# Side-chain mutations in a minibinder against a DUF1572 protein

The site on this DUF1572 domain-containing protein from Acidobacteriota posed a problem of mixed chemistry: leucine, isoleucine and proline side chains lay among glutamates and arginines. A partner had to cover nonpolar surface while accommodating charges of both signs.

Target sequence: MPGKDPSLRAEFIAQARHLLLRHHLPRIERCVNMLSETEVWWRPNPQSNSVGNLLLHLEGNVRQWIISGLGGAADSRHRDLEFSEQGPLPQAEILARLRKTVRGAAGVLSRLSTAKLLRQYQIQKFRVTGLEAVFHVTEHFAFHAGQIIYATKSLRREDLGFTRLPGEKRTPKNRLPAF

Starting binder (73 residues): MRDRRDSEEDYRALERYFGIKDRRARERIRRYFGSSPDMREQLRRHRAAEERNPRNPRIKDIYRDFLKRKGLL

Folding the sequences together gives this model.
């Protein structure tokens, strides 16, 4: 029975939704909105990915693992092209698509039963439980959110406020909630 | 900014890529991107990006969404 007793499933799903929708995505959006088109596609060196690459990669991962894998939609991901892309491509549309995909994934998550979390799925050549898939997506999202934040700080040379502890003073402008 | 005599080539490539046959849509696109040297350069850069990944449907969808937001499709 959803909604009455906090179950492990309910708490797990609530946390996954929170991390994707309320914690990491807003921080990513804030970072990207501070960057010019050139900065979004800049690479620190030829072996590294741009913020643009990471945005495409996050959208593809969430869509493949949650929307398709757990939600049943068709899988049309071209993972290698997420990293080979050099841009420029319009960042507002990339962000809008990422947001739409994350919101759609949150809907799929809210409908997962305990049985669906324990069921086995075939996703990206892996055989995983629904629980493992949700964990993978939230971990993966956090990992690349960290990369985006780091790259943005390097490009903007500004304190973004993501790691402020309780009681610490806020830096003026561009202050965001602590991590 | 580079002088690009082949803006028409860029328009035709974009029109082929999205299957744009409507003359009014083609005219809107040319008016939008031809409005300044900066806009012509934007078209060229986006075209170069498309050429690197011609079969990635996510890239095509992203650029289509951009054109729609600008009222060009």
């Amino acid at each position: 029975m959803p909604g009455k007793d906090p179950s492990l499933r309910a708490e797990f799903i609530a946390q996954a939704r929170h991390l994707l929708l309320r914690h990491h995505l807003p921080r990513i959006e804030r970072c990207v909105n501070m960057l010019s088109e050139t900065e979004v596609w800049w690479r620190p060196n030829p072996q590294s990915n741009s913020v643009g690459n990471l945005l495409l990669h996050l959208e593809g991962n969430v869509r493949q693992w949650i929307i398709s894998g757990l939600g049943g939609a068709a899988d049309s991901r071209h993972r290698d092209l997420e990293f080979s892309e050099q841009g420029p491509l319009p960042q507002a549309e990339i962000l809008a698509r990422l947001r739409k995909t994350v919101r759609g994934a949150a809907g799929v998550l809210s409908r997962l039963s305990t049985a669906k979390l324990l069921r086995q799925y075939q996703i990206q050549k892996f055989r995983v439980t629904g629980l493992e898939a949700v964990f993978h997506v939230t971990e993966h999202f956090a990992f690349h959110a960290g990369q985006i934040i780091y790259a943005t700080k390097s490009l903007r040379r500004e304190d973004l406020g993501f790691t402020r502890l309780p009681g610490e003073k806020r830096t003026p402008k561009n202050r965001l909630p602590a991590f | 900014m580079r002088d690009r005599r082949d803006s028409e080539e860029d328009y035709r490539a974009l029109e082929r890529y999205f299957g744009i046959k409507d003359r009014r849509a083609r005219e809107r696109i040319r008016r939008y991107f031809g409005s300044s040297p900066d806009m012509r350069e934007q078209l060229r850069r986006h075209r170069a990006a498309e050429e690197r990944n011609p079969r990635n449907p996510r890239i095509k969808d992203i650029y289509r969404d951009f054109l729609k937001r600008k009222g060009l499709l």

All structures and binding outcomes were computed, and none was measured. Each mutant was made from, and compared with, the running best, initially the starting binder. Target residues are identified as such; all others belong to the binder.

## A49N and F66K

With A49N and F66K, binding was predicted to be poorer. Ala49 in helix 3 had grazed target Glu85 and Leu89, and Phe66 in helix 4 had packed on target Pro90 and Glu93. The mutant had no reliable pose, but polar groups plausibly suited the leucine and proline poorly.

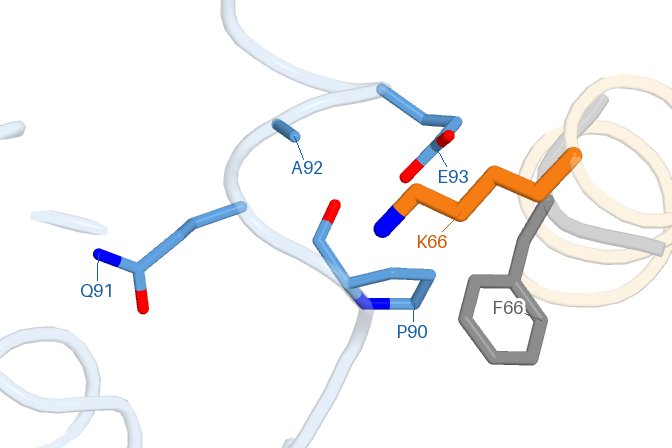
F66K overlaid on the earlier pose near target Pro90 and Glu93, with the old side chain gray, the new one orange and target residues blue. Only one of the repeated predictions is pictured each time, with dashes for its possible hydrogen bonds; some don't hold up in repeat predictions, and the text doesn't count them.

## N56M and R69D

The computed binding call for N56M and R69D was a loss. Loop residue Asn56 had rested on target Leu81, and Arg69 in helix 4 had formed a salt bridge with target Glu93. No dependable pose emerged, although aspartate could be expected to repel that glutamate.

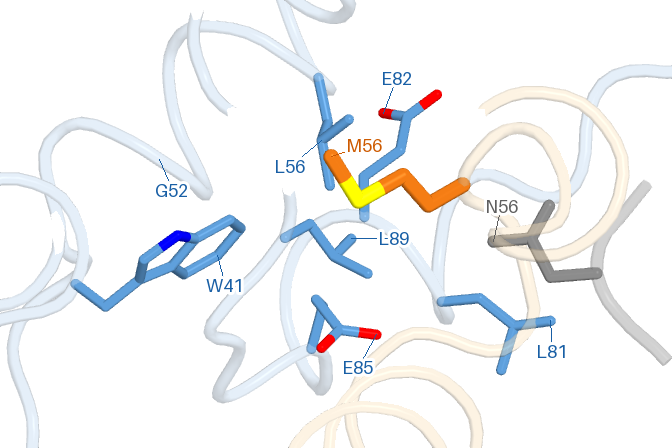
N56M overlaid on the earlier pose near target Leu81 and Glu82.

## R45Q and R55L

According to the model, R45Q and R55L likely diminished binding. Arg45 in helix 3 had paired with target Glu37 and packed on target Pro88, while loop residue Arg55 had only brushed target His78. Two positive charges were removed, but the uncertain pose left the cause unresolved.

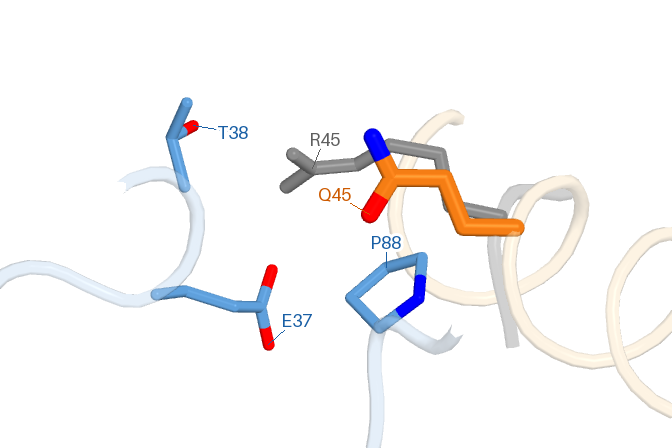
R45Q overlaid on the earlier pose near target Glu37 and Pro88.

## R55Y and D61I

Once R55Y and D61I were introduced, the predicted interaction weakened. Asp61 in helix 4 had packed against target Arg97 and formed a salt bridge that isoleucine could not reproduce. The complex was not confidently modelled, and the tyrosine's share in the loss was unknown.

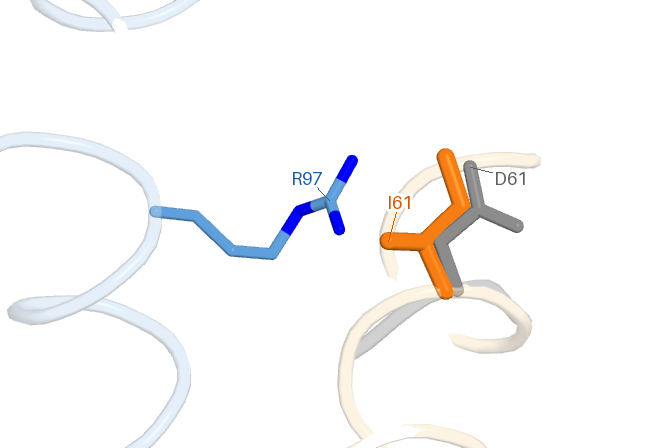
D61I overlaid on the earlier pose beside target Arg97.

## R55I, I62V and D65R

Introducing R55I, I62V and D65R lowered predicted binding. In helix 4, Ile62 had packed on target Pro90, Ile94 and Arg97, and Asp65 had paired with the same arginine. No pose was secure; valine may have filled the patch less well, and Arg65 may have repelled target Arg97.

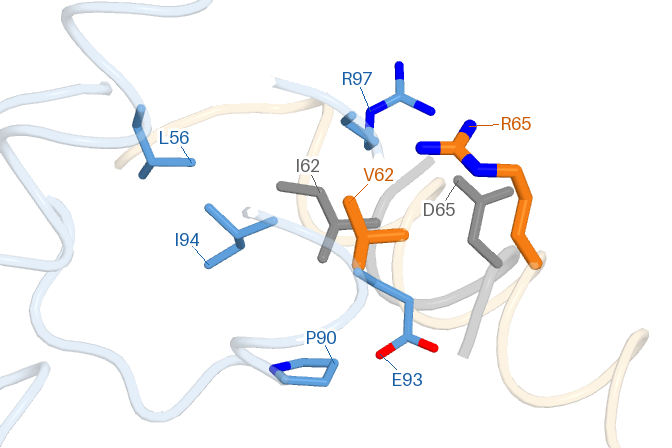
I62V and D65R overlaid on the earlier pose near target Pro90, Glu93, Ile94 and Arg97.

## P57R and I62A

With P57R and I62A, binding was expected to be poorer. Pro57, at the start of helix 4, had lain against target His78. The mutant could not be placed reliably, but alanine would presumably have uncovered much of the nonpolar surface beneath Ile62.

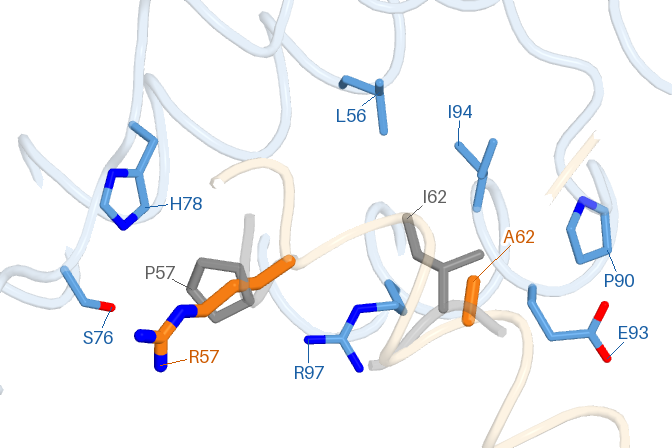
P57R and I62A overlaid on the earlier pose near target His78, Pro90 and Ile94.

## R58D, I62W and R69Y

The computed call for R58D, I62W and R69Y was a loss, without a trustworthy pose. Arg58 in helix 4 had sat near the like charges of target Arg63 and Arg97, so aspartate appeared complementary. Any benefit may have been outweighed by tryptophan's bulk at position 62 or by removal of the Arg69 salt bridge.

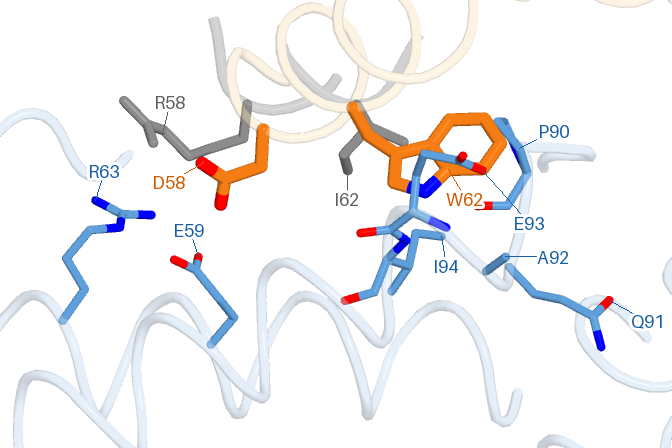
R58D and I62W overlaid on the earlier pose near target Glu59, Arg63, Pro90 and Ile94.

## R52L and N53F

The model indicated that R52L and N53F likely diminished binding. Arg52 in helix 3 had paired with target Glu85 and hydrogen-bonded to the backbone of target Gly87; loop residue Asn53 had hydrogen-bonded to target Ser84 and Glu85. The pose was unresolved, but neither nonpolar replacement could supply those bonds.

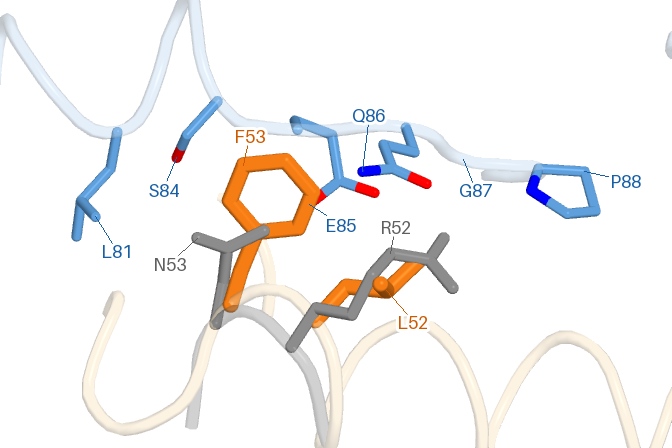
R52L and N53F overlaid on the earlier pose near target Ser84, Glu85 and Gly87.

## H46Y, R58Q and D61E

Once H46Y, R58Q and D61E were introduced, the predicted interaction strengthened greatly, and this mutant became the running best. Tyr46 in helix 3 packed on target Pro90, where histidine had made no steady contact. Gln58 packed on target Leu56 and hydrogen-bonded to its backbone and to target Glu59.

Glu61 still touched target Arg97, although the salt bridges from positions 61 and 65 disappeared. Relief of repulsion at position 58, new hydrogen bonds and added packing probably outweighed those losses, but no single mutation could be credited.

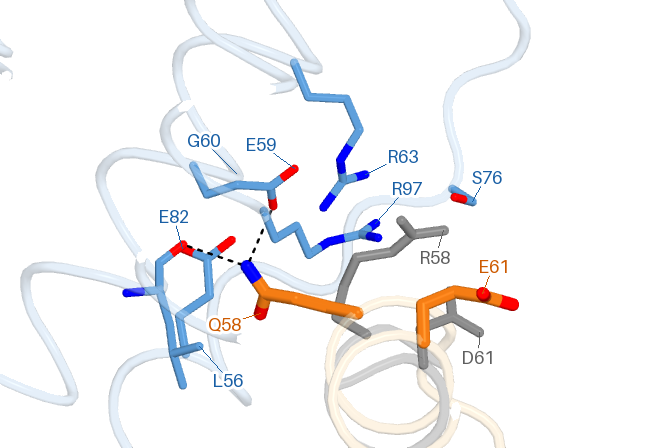
R58Q and D61E near target Leu56, Glu59, Arg63 and Arg97.

## P57G and F66E

Introducing P57G and F66E lowered predicted binding. Gly57 lost the proline's light contacts with target Ser76 and His78, and the Arg52 hydrogen bond to target Gly87 lapsed. Glu66 still packed on target Pro90 and Glu93, but placed an acid beside an acid. That repulsion, or glycine's flexibility, may have been responsible.

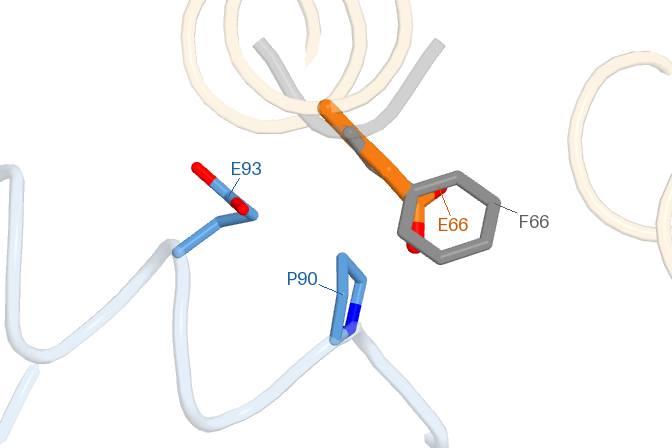
F66E beside target Pro90 and Glu93.

## R52K and I62K

With R52K and I62K, binding was predicted to be far poorer, and no credible pose remained. Lysine retained the charge of Arg52 but perhaps could not engage target Glu85 and Gly87 together. At position 62, it would have brought a positive charge against target Ile94 and Arg97.

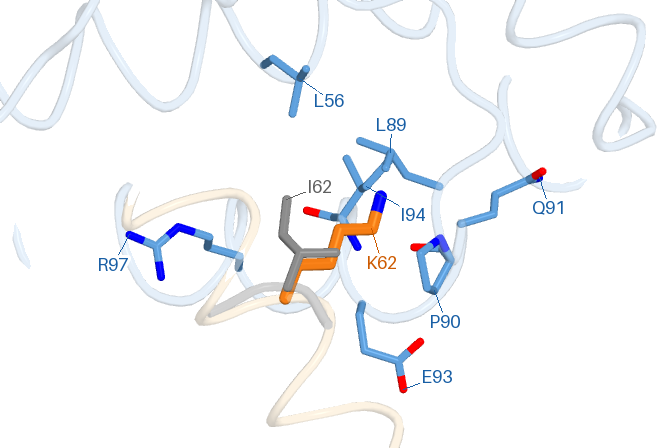
I62K overlaid on the earlier pose near target Pro90, Ile94 and Arg97.

## R45N and E61W

The computed call for R45N and E61W was essentially no change, and the running best was retained. Asn45 kept the packing on target Pro88 without the salt bridge to target Glu37. Trp61 lay against target Arg63 and Arg97, chemistry suited to an aromatic ring, and Asp65 regained its salt bridge. Lost packing by Ile59 and Ile62 may have offset these gains.

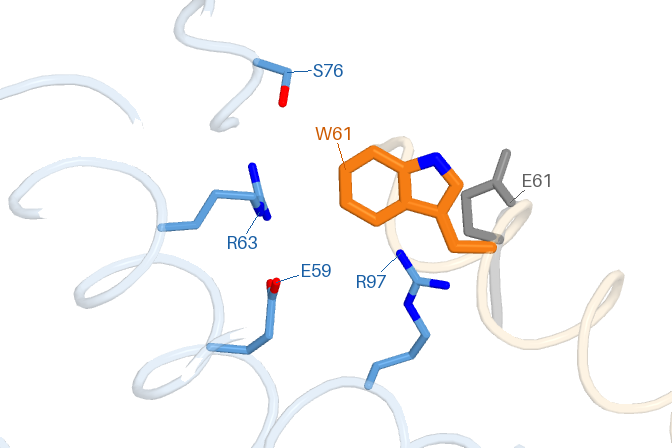
E61W near target Arg63 and Arg97.

## Q58L, I59V and F66L

By the model's account, Q58L, I59V and F66L likely diminished binding. Leu58 shifted to target Leu81 and Glu82, forfeiting the glutamine's hydrogen bonds. In the same helix, Val59 kept target Leu89 but lost target Leu56, and Leu66 lost target Pro90. The smaller side chains at 59 and 66 apparently covered less nonpolar surface.

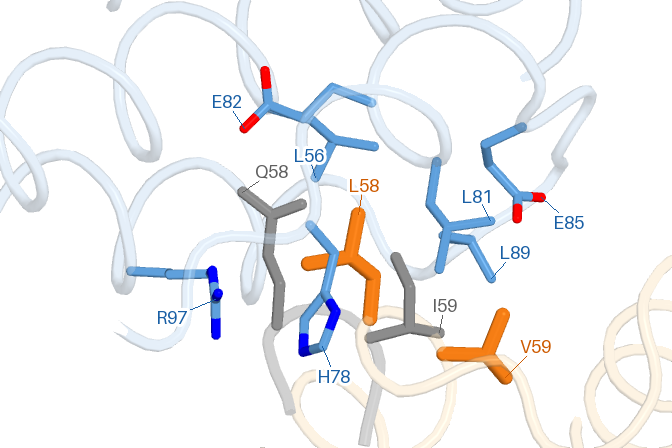
Q58L and I59V near target Leu56, Leu81, Glu82 and Leu89.

## D65N and F66Y

Once D65N and F66Y were introduced, the predicted interaction weakened sharply. Asn65 only skimmed target Glu93, where aspartate had packed, while Tyr66 preserved the phenylalanine's contacts. Further away, Gln58 lost its packing and backbone hydrogen bond with target Leu56. These changes did not readily explain so large a loss.

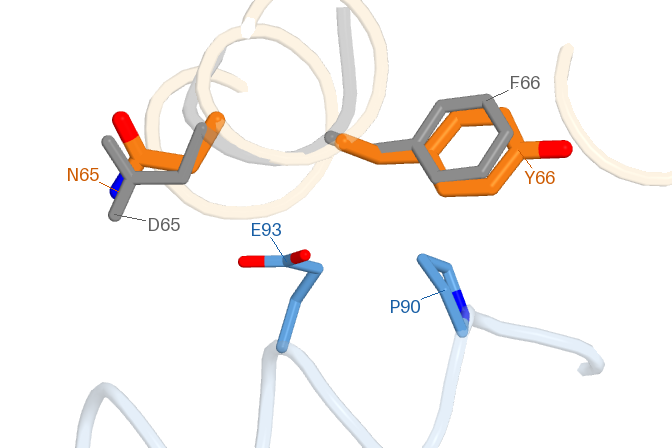
D65N and F66Y beside target Pro90 and Glu93.

## N56I and R69Q

Introducing N56I and R69Q greatly lowered predicted binding and left the pose uncertain. Glutamine could not maintain the salt bridge to target Glu93, and branched isoleucine may have distorted the binder loop beside target Leu81. As with N56M and R69D, the two effects could not be separated.

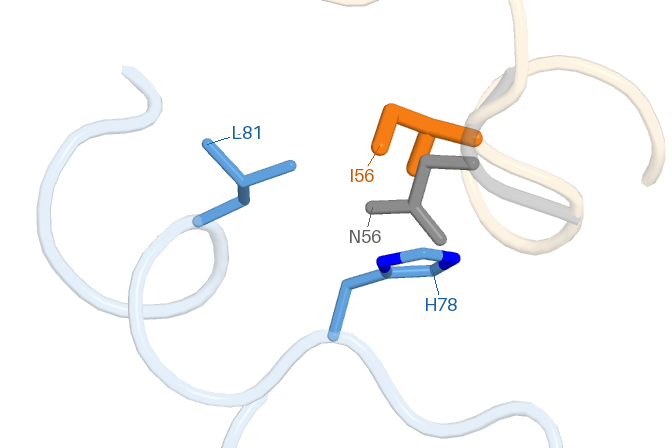
N56I overlaid on the earlier pose near target His78 and Leu81.

## R45V and Q58H

With R45V and Q58H, binding was expected to be far poorer, and no convincing pose was found. Because the Arg45 salt bridge had been dispensable in the R45N mutant, suspicion fell on histidine, whose rigid ring might not reproduce the Gln58 hydrogen bonds. Valine's poor fit to a helix could also have contributed.

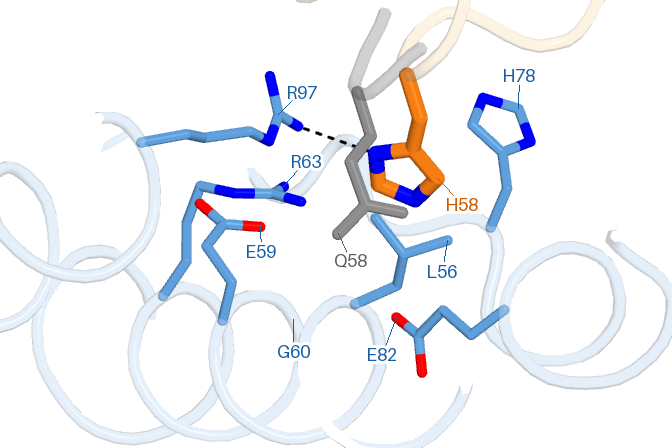
Q58H overlaid on the earlier pose near target Leu56 and Glu59.

## D10N and A49V

The computed call for D10N and A49V was a gain, and this mutant became the running best. Val49 packed on target Gly87 and Leu89, where alanine had made only glancing contact, and the Arg55 backbone gained a hydrogen bond to target His78. Position 10 in helix 1 made no steady contact in either form, so improved nonpolar filling by valine was the likelier, though unisolated, cause.

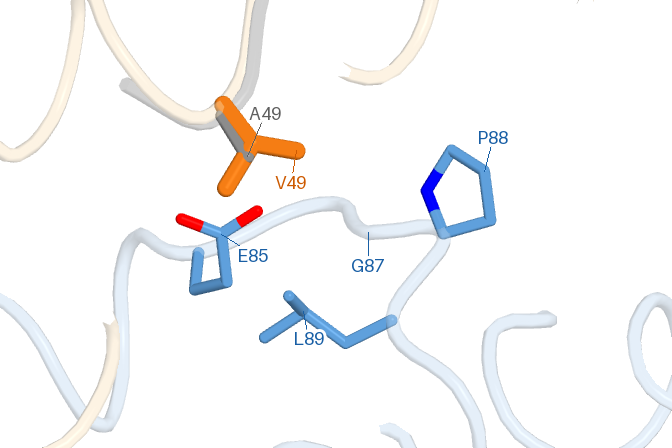
A49V near target Gly87 and Leu89.

## E50I and Y63L

According to the model, E50I and Y63L likely enhanced binding, and both were carried forward. Leu63 in helix 4 packed on target Leu89 and Pro90, whereas Tyr63 had lacked steady contact in the running best. Leucine plausibly fitted this nonpolar ridge better, even as Glu61 left target Arg97. Position 50 in helix 3 had no steady contact before or after, though an indirect effect remained possible.

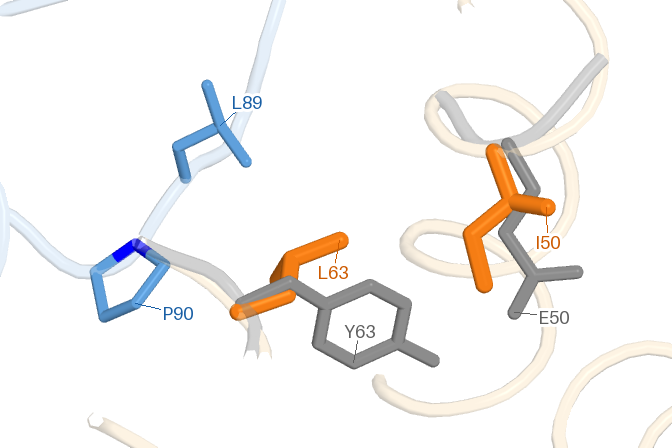
E50I and Y63L, with target Leu89 and Pro90.

## The final design and the preferences of the site

The best design carried D10N, H46Y, A49V, E50I, R58Q, D61E and Y63L. It had a confidently modelled interface and far better predicted binding than the starting binder.

Final binder: MRDRRDSEENYRALERYFGIKDRRARERIRRYFGSSPDMREQLRRYRAVIERNPRNPQIKEILRDFLKRKGLL

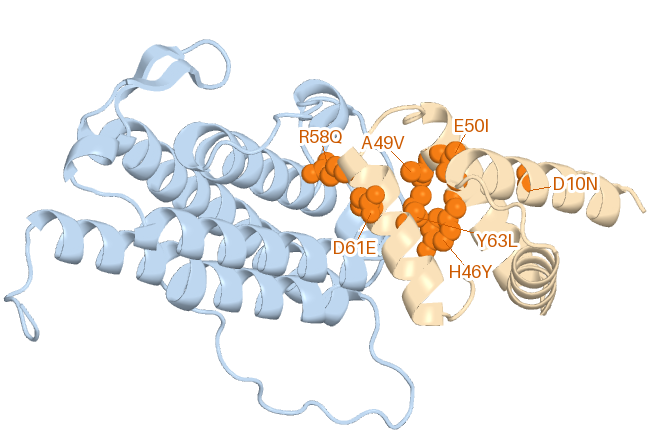
The final complex, with the target pale blue, the binder pale orange and side chains differing from the start as orange spheres.

The predictions favored close nonpolar coverage of target Leu56, Leu89, Pro90 and Ile94, supplied by aromatic Tyr46 and Phe66 and aliphatic Val49, Ile59, Ile62 and Leu63. Around this core, they favored a neutral amide at position 58, hydrogen-bonded to target Leu56 and Glu59, and arginines at 52 and 69, paired with target Glu85 and Glu93. Asn53, Asn56 and Asp65 were best retained, whereas salt bridges from positions 45 and 61 appeared dispensable.

The predictions disfavored shrinking, enlarging or charging Ile62, replacing Phe66, and removing the polar groups that engaged the target's Ser84–Gly87 loop. Because every mutant combined several mutations, these preferences remained inferences about individual positions.